Researcher: The target is a DUF3783 domain-containing protein from Eubacteriales.

Target sequence: MAKVLLFQCENEREIRQILTPMKIQAVSVPKTKFHMTLKELEREDDEEGYFGGAYPEGSMIVMCDFTEKQLDRLLMDFRNRNVKIDYKMVMTATNASWDVLHVYFEAQREKMMYEMAQRDRKRF

Starting minibinder: MSKKELYKKLAEELKKVDSLNQKRAIAFFFLKDNYPELYEELRGKGKIYEKLDEILKIAEKFQ

Predicted complex (target, then binder):
């Protein structure tokens, strides 16, 4: 069953307005749970939070158990409604065991590599 | 590889980037790759992010 995990999204209302008609569940993950893995958060395990300092900046969503059709529709609706999200990730067998900080830093690493490749590949 | 050698290598990698967020990403993978048991301990305590800043300060001594 498709589910979206939401991390530090100030525009949650806009995101949920798109997800609700698609019958996709949205789960808001508070910073106190950022030590947990994506799999634990998908299961909505209850754990006591911890006190922590600063966390990675940026909004992130993690899309769980999406079909290709659901993914295409969601990305189109984000674009059409100008919904801004810094990192859009898909949960996989590999990253399901990663804690939230690991996911964030991997997303940041991928973004750096993409931006460097775009400078080297000018399509004009 | 000794701790000193690891931090010298880390310091060289950190010189290639300018932003604090990029430096924290480098430090994150440095911690996870070289000190996996410490990583898991800090993850359970929610102390990873604070540790990254400590790692970056130590690496400054090797510039």
């Amino acid at each position: 069953m498709a589910k979206v995990l939401l991390f530090q999204c100030e525009n949650e209302r806009e995101i949920r307005q798109i997800l609700t008609p698609m019958k996709i569940q949205a789960v808001s993950v508070p910073k106190t749970k950022f030590h947990m893995t994506l799999k634990e958060l998908e299961r909505e395990d209850d754990e006591e939070g911890y006190f922590g300092g600063a966390y990675p900046e940026g909004s992130m969503i993690v899309m769980c158990d999406f079909t290709e059709k659901q993914l295409d529709r969601l990305l189109m609706d984000f674009r059409n409604r100008n919904v801004k999200i810094d990192y859009k990730m898909v949960m996989t067998a590999t990253n399901a065991s990663w804690d939230v900080l690991h996911v964030y830093f991997e997303a940041q690493r991928e973004k750096m590599m993409y931006e460097m490749a775009q400078r080297d590949r000018k399509r004009f | 590889m000794s701790k000193k050698e690891l931090y010298k290598k880390l310091a060289e990698e950190l010189k290639k980037v300018d932003s604090l967020n990029q430096k924290r990403a480098i430090a994150f993978f440095f911690l996870k790759d070289n000190y996996p048991e410490l990583y898991e301990e800090l993850r359970g305590k929610g102390k990873i992010y604070e540790k990254l800043d400590e790692i970056l300060k130590i690496a400054e001594k090797f510039q």

Modeller: All structures and binding effects discussed here are inferred by computation, not observed.

Researcher: What does Q22E do to the starting binder?

Modeller: The prediction is essentially unchanged, so the start remains the working design. Glutamine and glutamate at this helix 2 position both rest against target M112, and the added charge seems to matter little. Binder R24 loses its contact with target F105 at no evident cost.

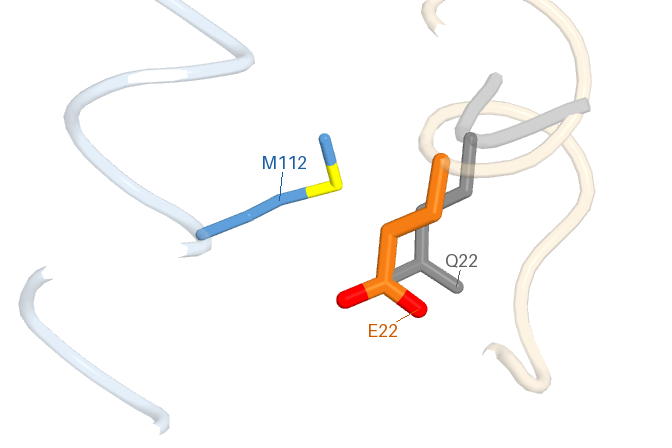
Q22E beside target M112, with the old side chain gray, the new one orange and the target residue blue. In every panel, a dashed line is a polar contact in that particular model; the text follows the consensus of the predictions, so the two can differ.

Researcher: And K32Y, further along that helix?

Modeller: It comes out ahead in the prediction and becomes the working design. Both side chains meet target H102, while binder F29 loses touch with that histidine. An uncharged ring may cover H102 better than a flexible, charged lysine does.

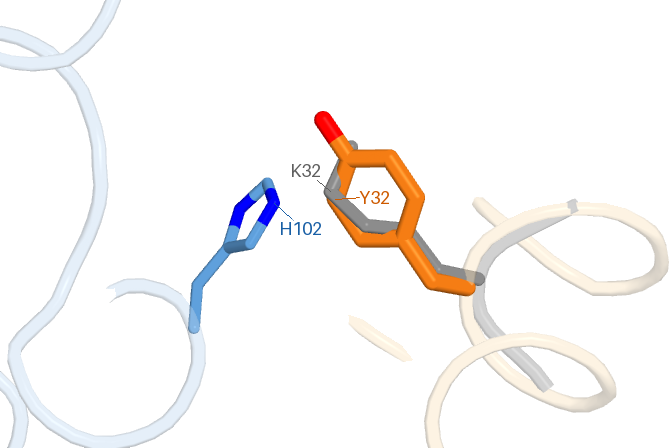
K32Y next to target H102.

Researcher: What happens with F28M?

Modeller: It is predicted to bind far worse, so F28 stays. In the starting design, this helix 2 ring lies against target L101, H102 and F105. With methionine, the binder cannot be placed reliably, so there are no new contacts to interpret. A broad, rigid ring probably provides support that a flexible chain cannot.

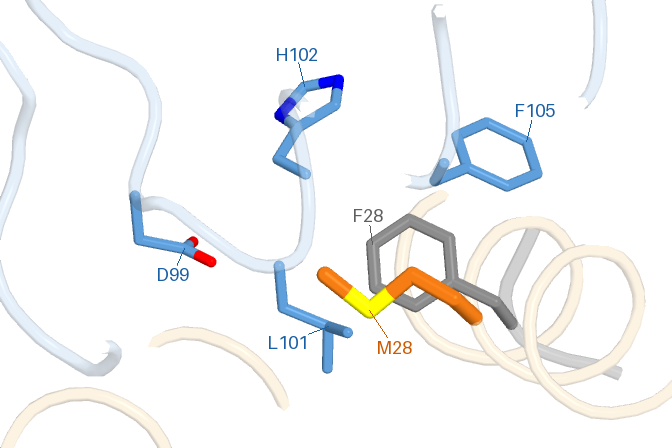
F28M with target D99, L101, H102 and F105.

Researcher: How does A25I fare?

Modeller: It brings a large predicted gain and is carried forward. Alanine, also on helix 2, reaches only target F105, whereas isoleucine reaches Q108, R109 and M112 as well. It appears to fill space lined by nonpolar groups and the carbon stems of polar side chains. Nearby, binder Q22 picks up target M112 and binder F29 picks up target H102 and E106, while binder R24 leaves F105.

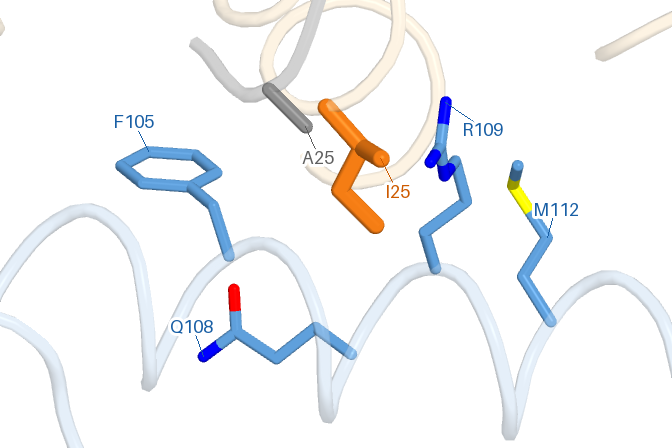
A25I among target F105, Q108, R109 and M112.

Researcher: What about I25S at the same position?

Modeller: That design falls far behind in the prediction, and isoleucine stays. Serine keeps only target F105, and binder F29 loses target H102. A small, polar side chain presumably leaves the space poorly filled.

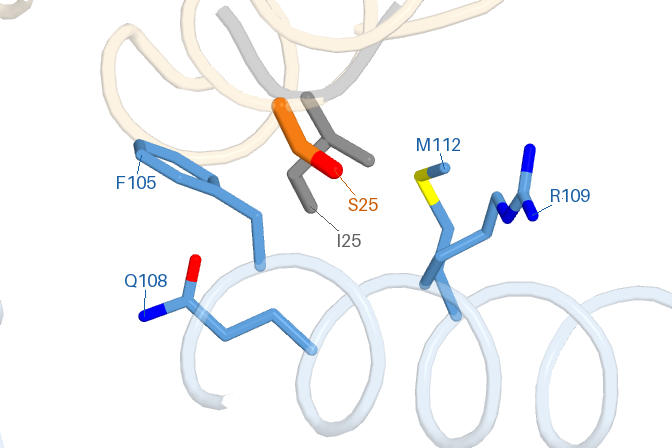
I25S with target F105, Q108, R109 and M112.

Researcher: Does L56I change anything?

Modeller: Predicted binding holds level, and the working design keeps leucine. Neither side chain at this helix 4 position makes lasting contact with the target, which fits a neutral exchange of similar hydrophobic residues.

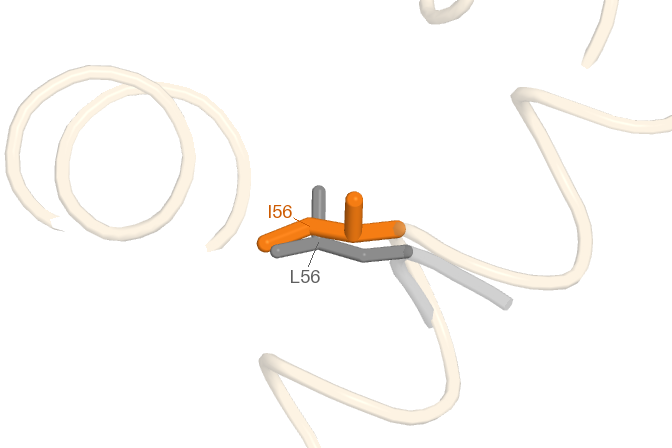
L56I, with no target residue near enough to be drawn.

Researcher: What about L42A and R43L together?

Modeller: The pair is predicted to improve binding, and both edits enter the working design. They sit on helix 3, where position 42 has no consistent target contact before or after. Binder R43 lies against target H35 and D99, with a hydrogen bond to the H35 backbone and a salt bridge to D99. Leucine touches the same residues without either polar bond, and binder Y49 loses target L101.

Polar bonds must repay the cost of shedding water, so a nonpolar contact might serve better here. Alanine at 42 could also alter how the helix settles, and neither edit can take the credit alone.

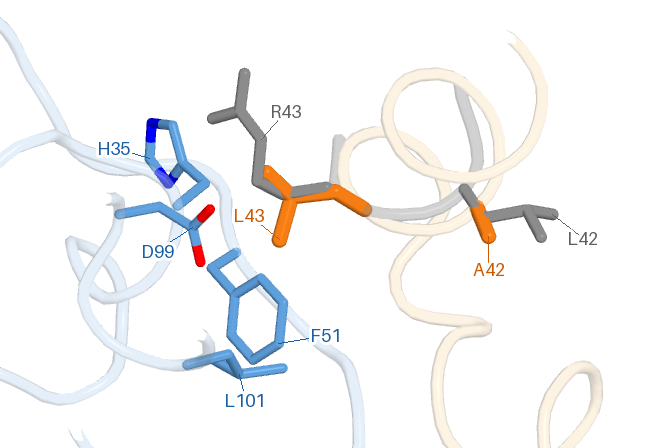
R43L and L42A with target H35, F51, D99 and L101.

Researcher: And I25A on this background?

Modeller: The result is a large predicted loss, so I25 is retained. Alanine only grazes target F105 and no longer reaches Q108, R109 or M112. Binder V17, in a loop, also loses target M116, and binder F29 loses target H102. This suggests that position 25 helps seat the surrounding interface.

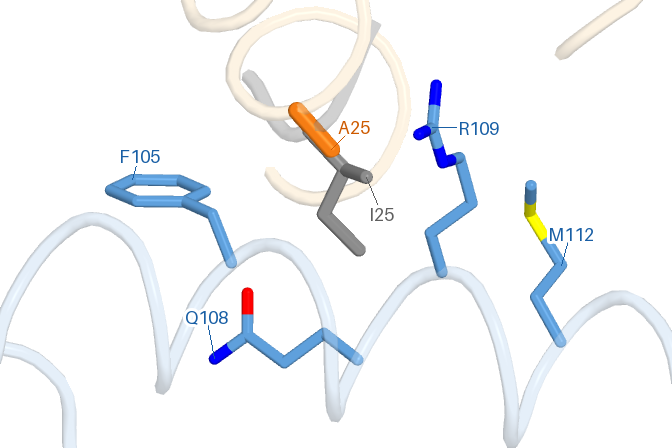
I25A facing target F105, Q108, R109 and M112.

Researcher: How does I25D combined with I26L turn out?

Modeller: It is predicted to impair binding severely, and neither edit is kept. Beforehand, binder I25 sits among target F105, Q108, R109 and M112, while binder I26 just brushes M112. Afterwards, no dependable arrangement of the complex emerges. Burying aspartate's charge is a plausible cause, though its effect cannot be separated from that of I26L.

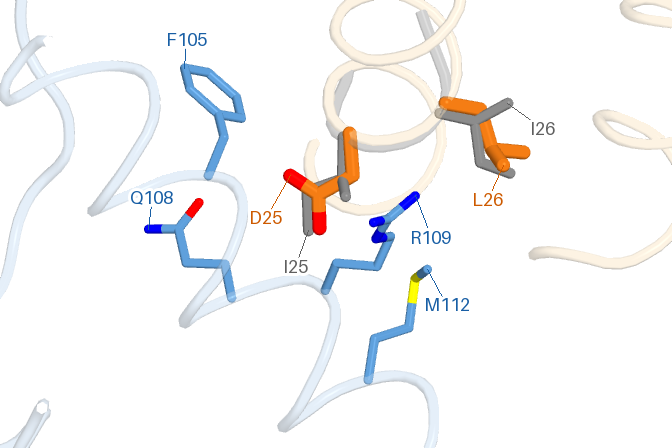
I25D and I26L laid onto the earlier design's pose, with target F105, Q108, R109 and M112.

Researcher: What does I25V do?

Modeller: It comes out about even in the prediction, leaving the working design as it is. Valine holds target F105, R109 and M112 but misses Q108, and binder V17 loses target M116. Though a carbon smaller, it shares isoleucine's branched, nonpolar shape, which seems to be enough.

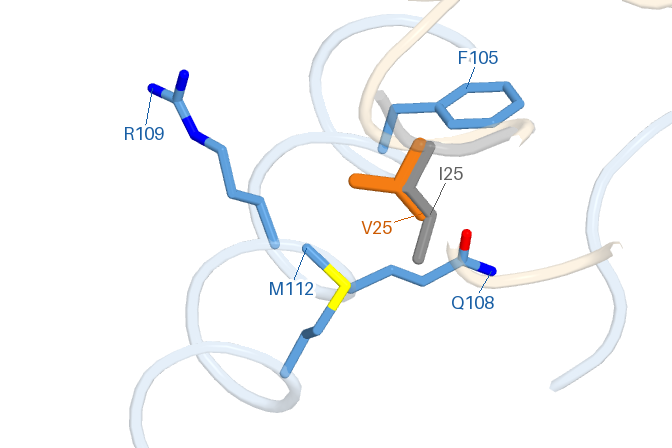
I25V alongside target F105, Q108, R109 and M112.

Researcher: And Y32L?

Modeller: There is no appreciable predicted change, so tyrosine stays. Leucine also lies against target H102, while binder Y49 loses target P56. The earlier gain over lysine may therefore reflect uncharged bulk, with no need for an aromatic ring.

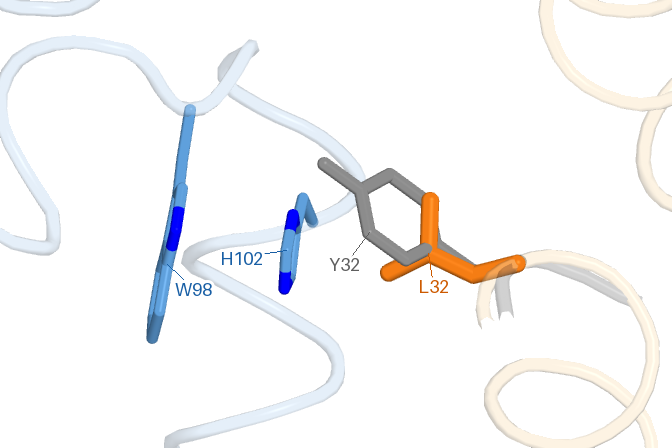
Y32L near target W98 and H102.

Researcher: What follows from L43A?

Modeller: The design is predicted to bind worse, and leucine is retained. Alanine gives up target H35 and D99 and only skims F51 and L101. Elsewhere, binder F28 and Y39 gain target L101 and binder Y32 forms a hydrogen bond to target H102, but binder I25 loses target F105. The new contacts apparently do not compensate, suggesting that position 43 needs some reach.

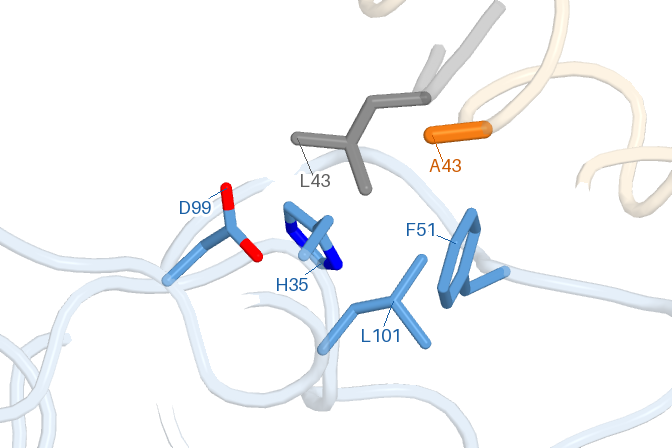
L43A with target H35, F51, D99 and L101.

Researcher: Back on helix 2, how about F29M?

Modeller: It is predicted to bind about as well and is not adopted. Methionine retains target F105, E106 and R109 but drops H102. Binder F28 and L43 gain target L101, while binder V17 and Y49 lose target M116 and P56, respectively. Position 29 thus tolerates a swap that its neighbour F28 does not.

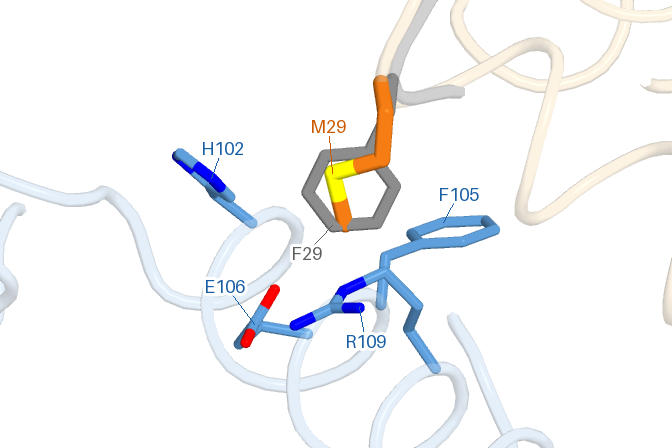
F29M beside target H102, F105, E106 and R109.

Researcher: And F29H?

Modeller: The prediction again stays level, and phenylalanine remains. Histidine keeps target E106 and R109, loses H102, and trades packing against F105 for a hydrogen bond to its backbone. Binder F28 gains target L101 as binder Y49 loses target P56. Side chains of similar size but different chemistry seem able to serve here.

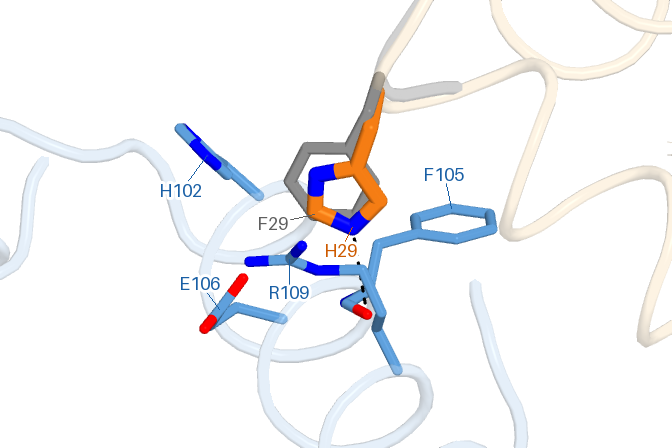
F29H with target H102, F105, E106 and R109.

Researcher: What is the effect of I25W?

Modeller: It comes out far behind in the prediction and is set aside. Despite its size, tryptophan meets only target F105 and M112, losing Q108 and R109. Binder V17 and F29 also part from target M116 and H102, respectively. The wide, flat ring probably cannot settle where a compact, branched side chain fits.

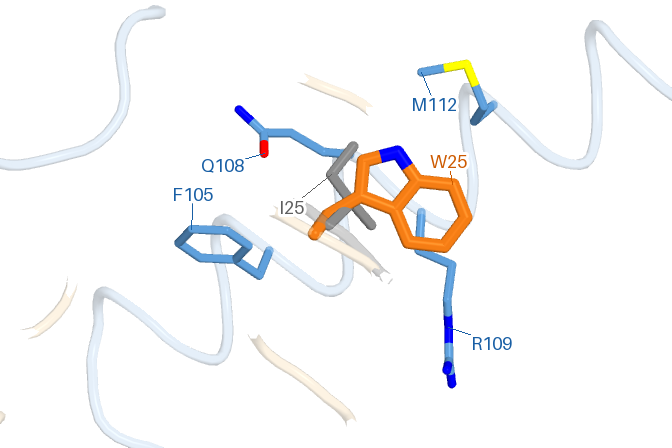
I25W with target F105, Q108, R109 and M112.

Researcher: How does L52M compare?

Modeller: Neither a gain nor a loss is predicted, so leucine stays. Both side chains reach from helix 4 to target F105, and binder F28 gains target L101. Either medium-sized hydrophobic residue appears adequate against that ring.

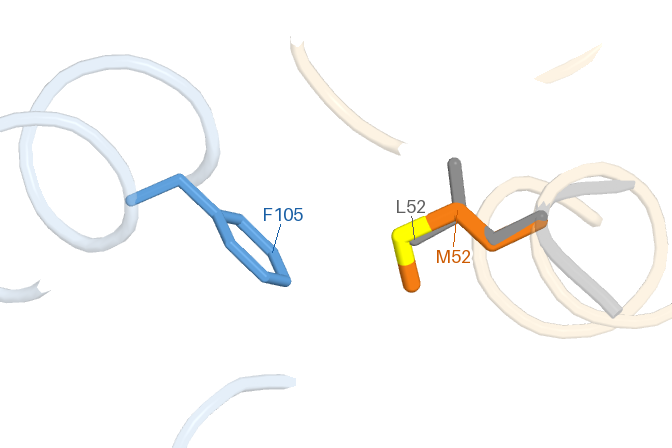
L52M next to target F105.

Researcher: What about F62K?

Modeller: Predicted binding is much the same, and the edit is not carried forward. Neither residue, near the end of helix 4, has a persistent target contact, which may be why so large a chemical change matters so little.

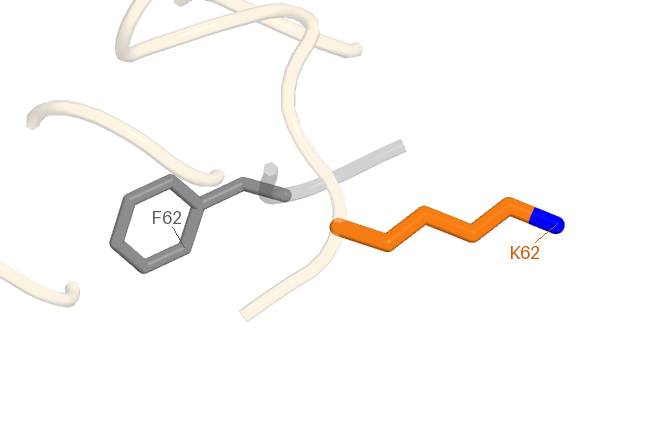
F62K, with the old binder laid onto the new pose and no target residue close enough to be drawn.

Researcher: And Q22M together with L43I?

Modeller: That is a predicted loss, so both edits are dropped. Methionine meets target M112 as glutamine does. Isoleucine keeps target H35 and D99 and adds L101, while binder Y49 loses target P56. That contact also disappears in neutral designs, so the contacts do not explain the result, and neither edit can be singled out.

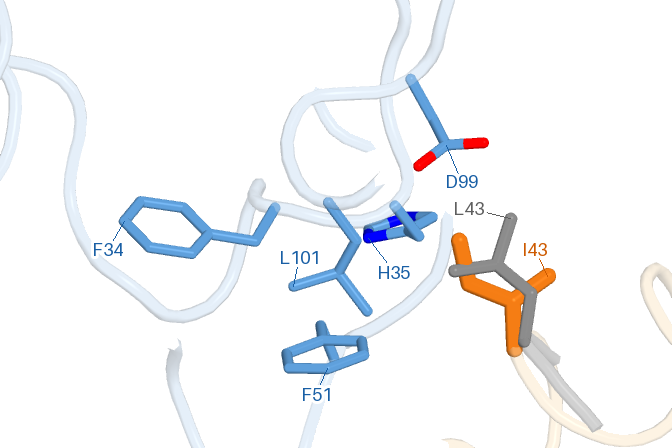
L43I with target F34, H35, F51, D99 and L101.

Researcher: Which design is best overall?

Modeller: The one carrying A25I, K32Y, L42A and R43L. It is predicted to bind far better than the start, and its interface is modelled with confidence.

Final sequence: MSKKELYKKLAEELKKVDSLNQKRIIAFFFLYDNYPELYEEALGKGKIYEKLDEILKIAEKFQ

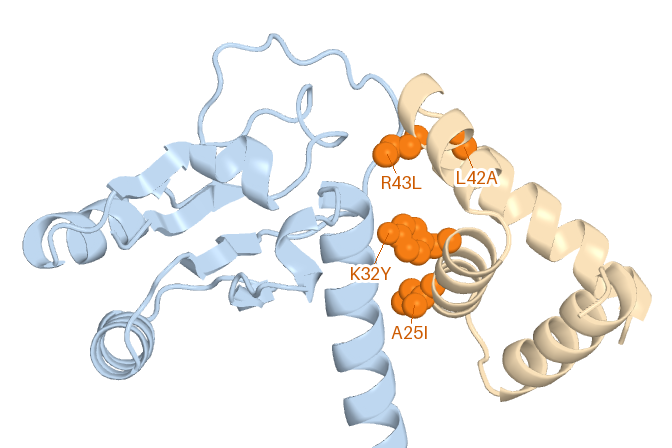
The whole final complex, with the target pale blue, the binder pale orange and side chains that differ from the start as orange spheres.

Researcher: What does this target want from a binder?

Modeller: The predictions favor well-fitted, largely nonpolar coverage of the target helix around F105. Binder position 25 needs a compact, branched hydrophobe, isoleucine or valine, and position 28 favors phenylalanine. Position 29 accepts phenylalanine, methionine or histidine, and position 32 suits tyrosine or leucine against target H102.

At the target's loops, the predictions favor binder L43 against target H35 and D99, with that gain seen only alongside A42. Binder Y39 hydrogen-bonds to D99, and binder Y49 covers target A54, Y55, P56 and F105, while binder I48 meets target L101. These three binder positions are never varied, so their preferences are unknown. Binder position 52 takes leucine or methionine.

The predictions argue against alanine, serine or tryptophan at 25, methionine at 28 and alanine at 43, as well as the pairs I25D with I26L and Q22M with L43I. They favor a side chain that fits its space over one that simply adds bulk.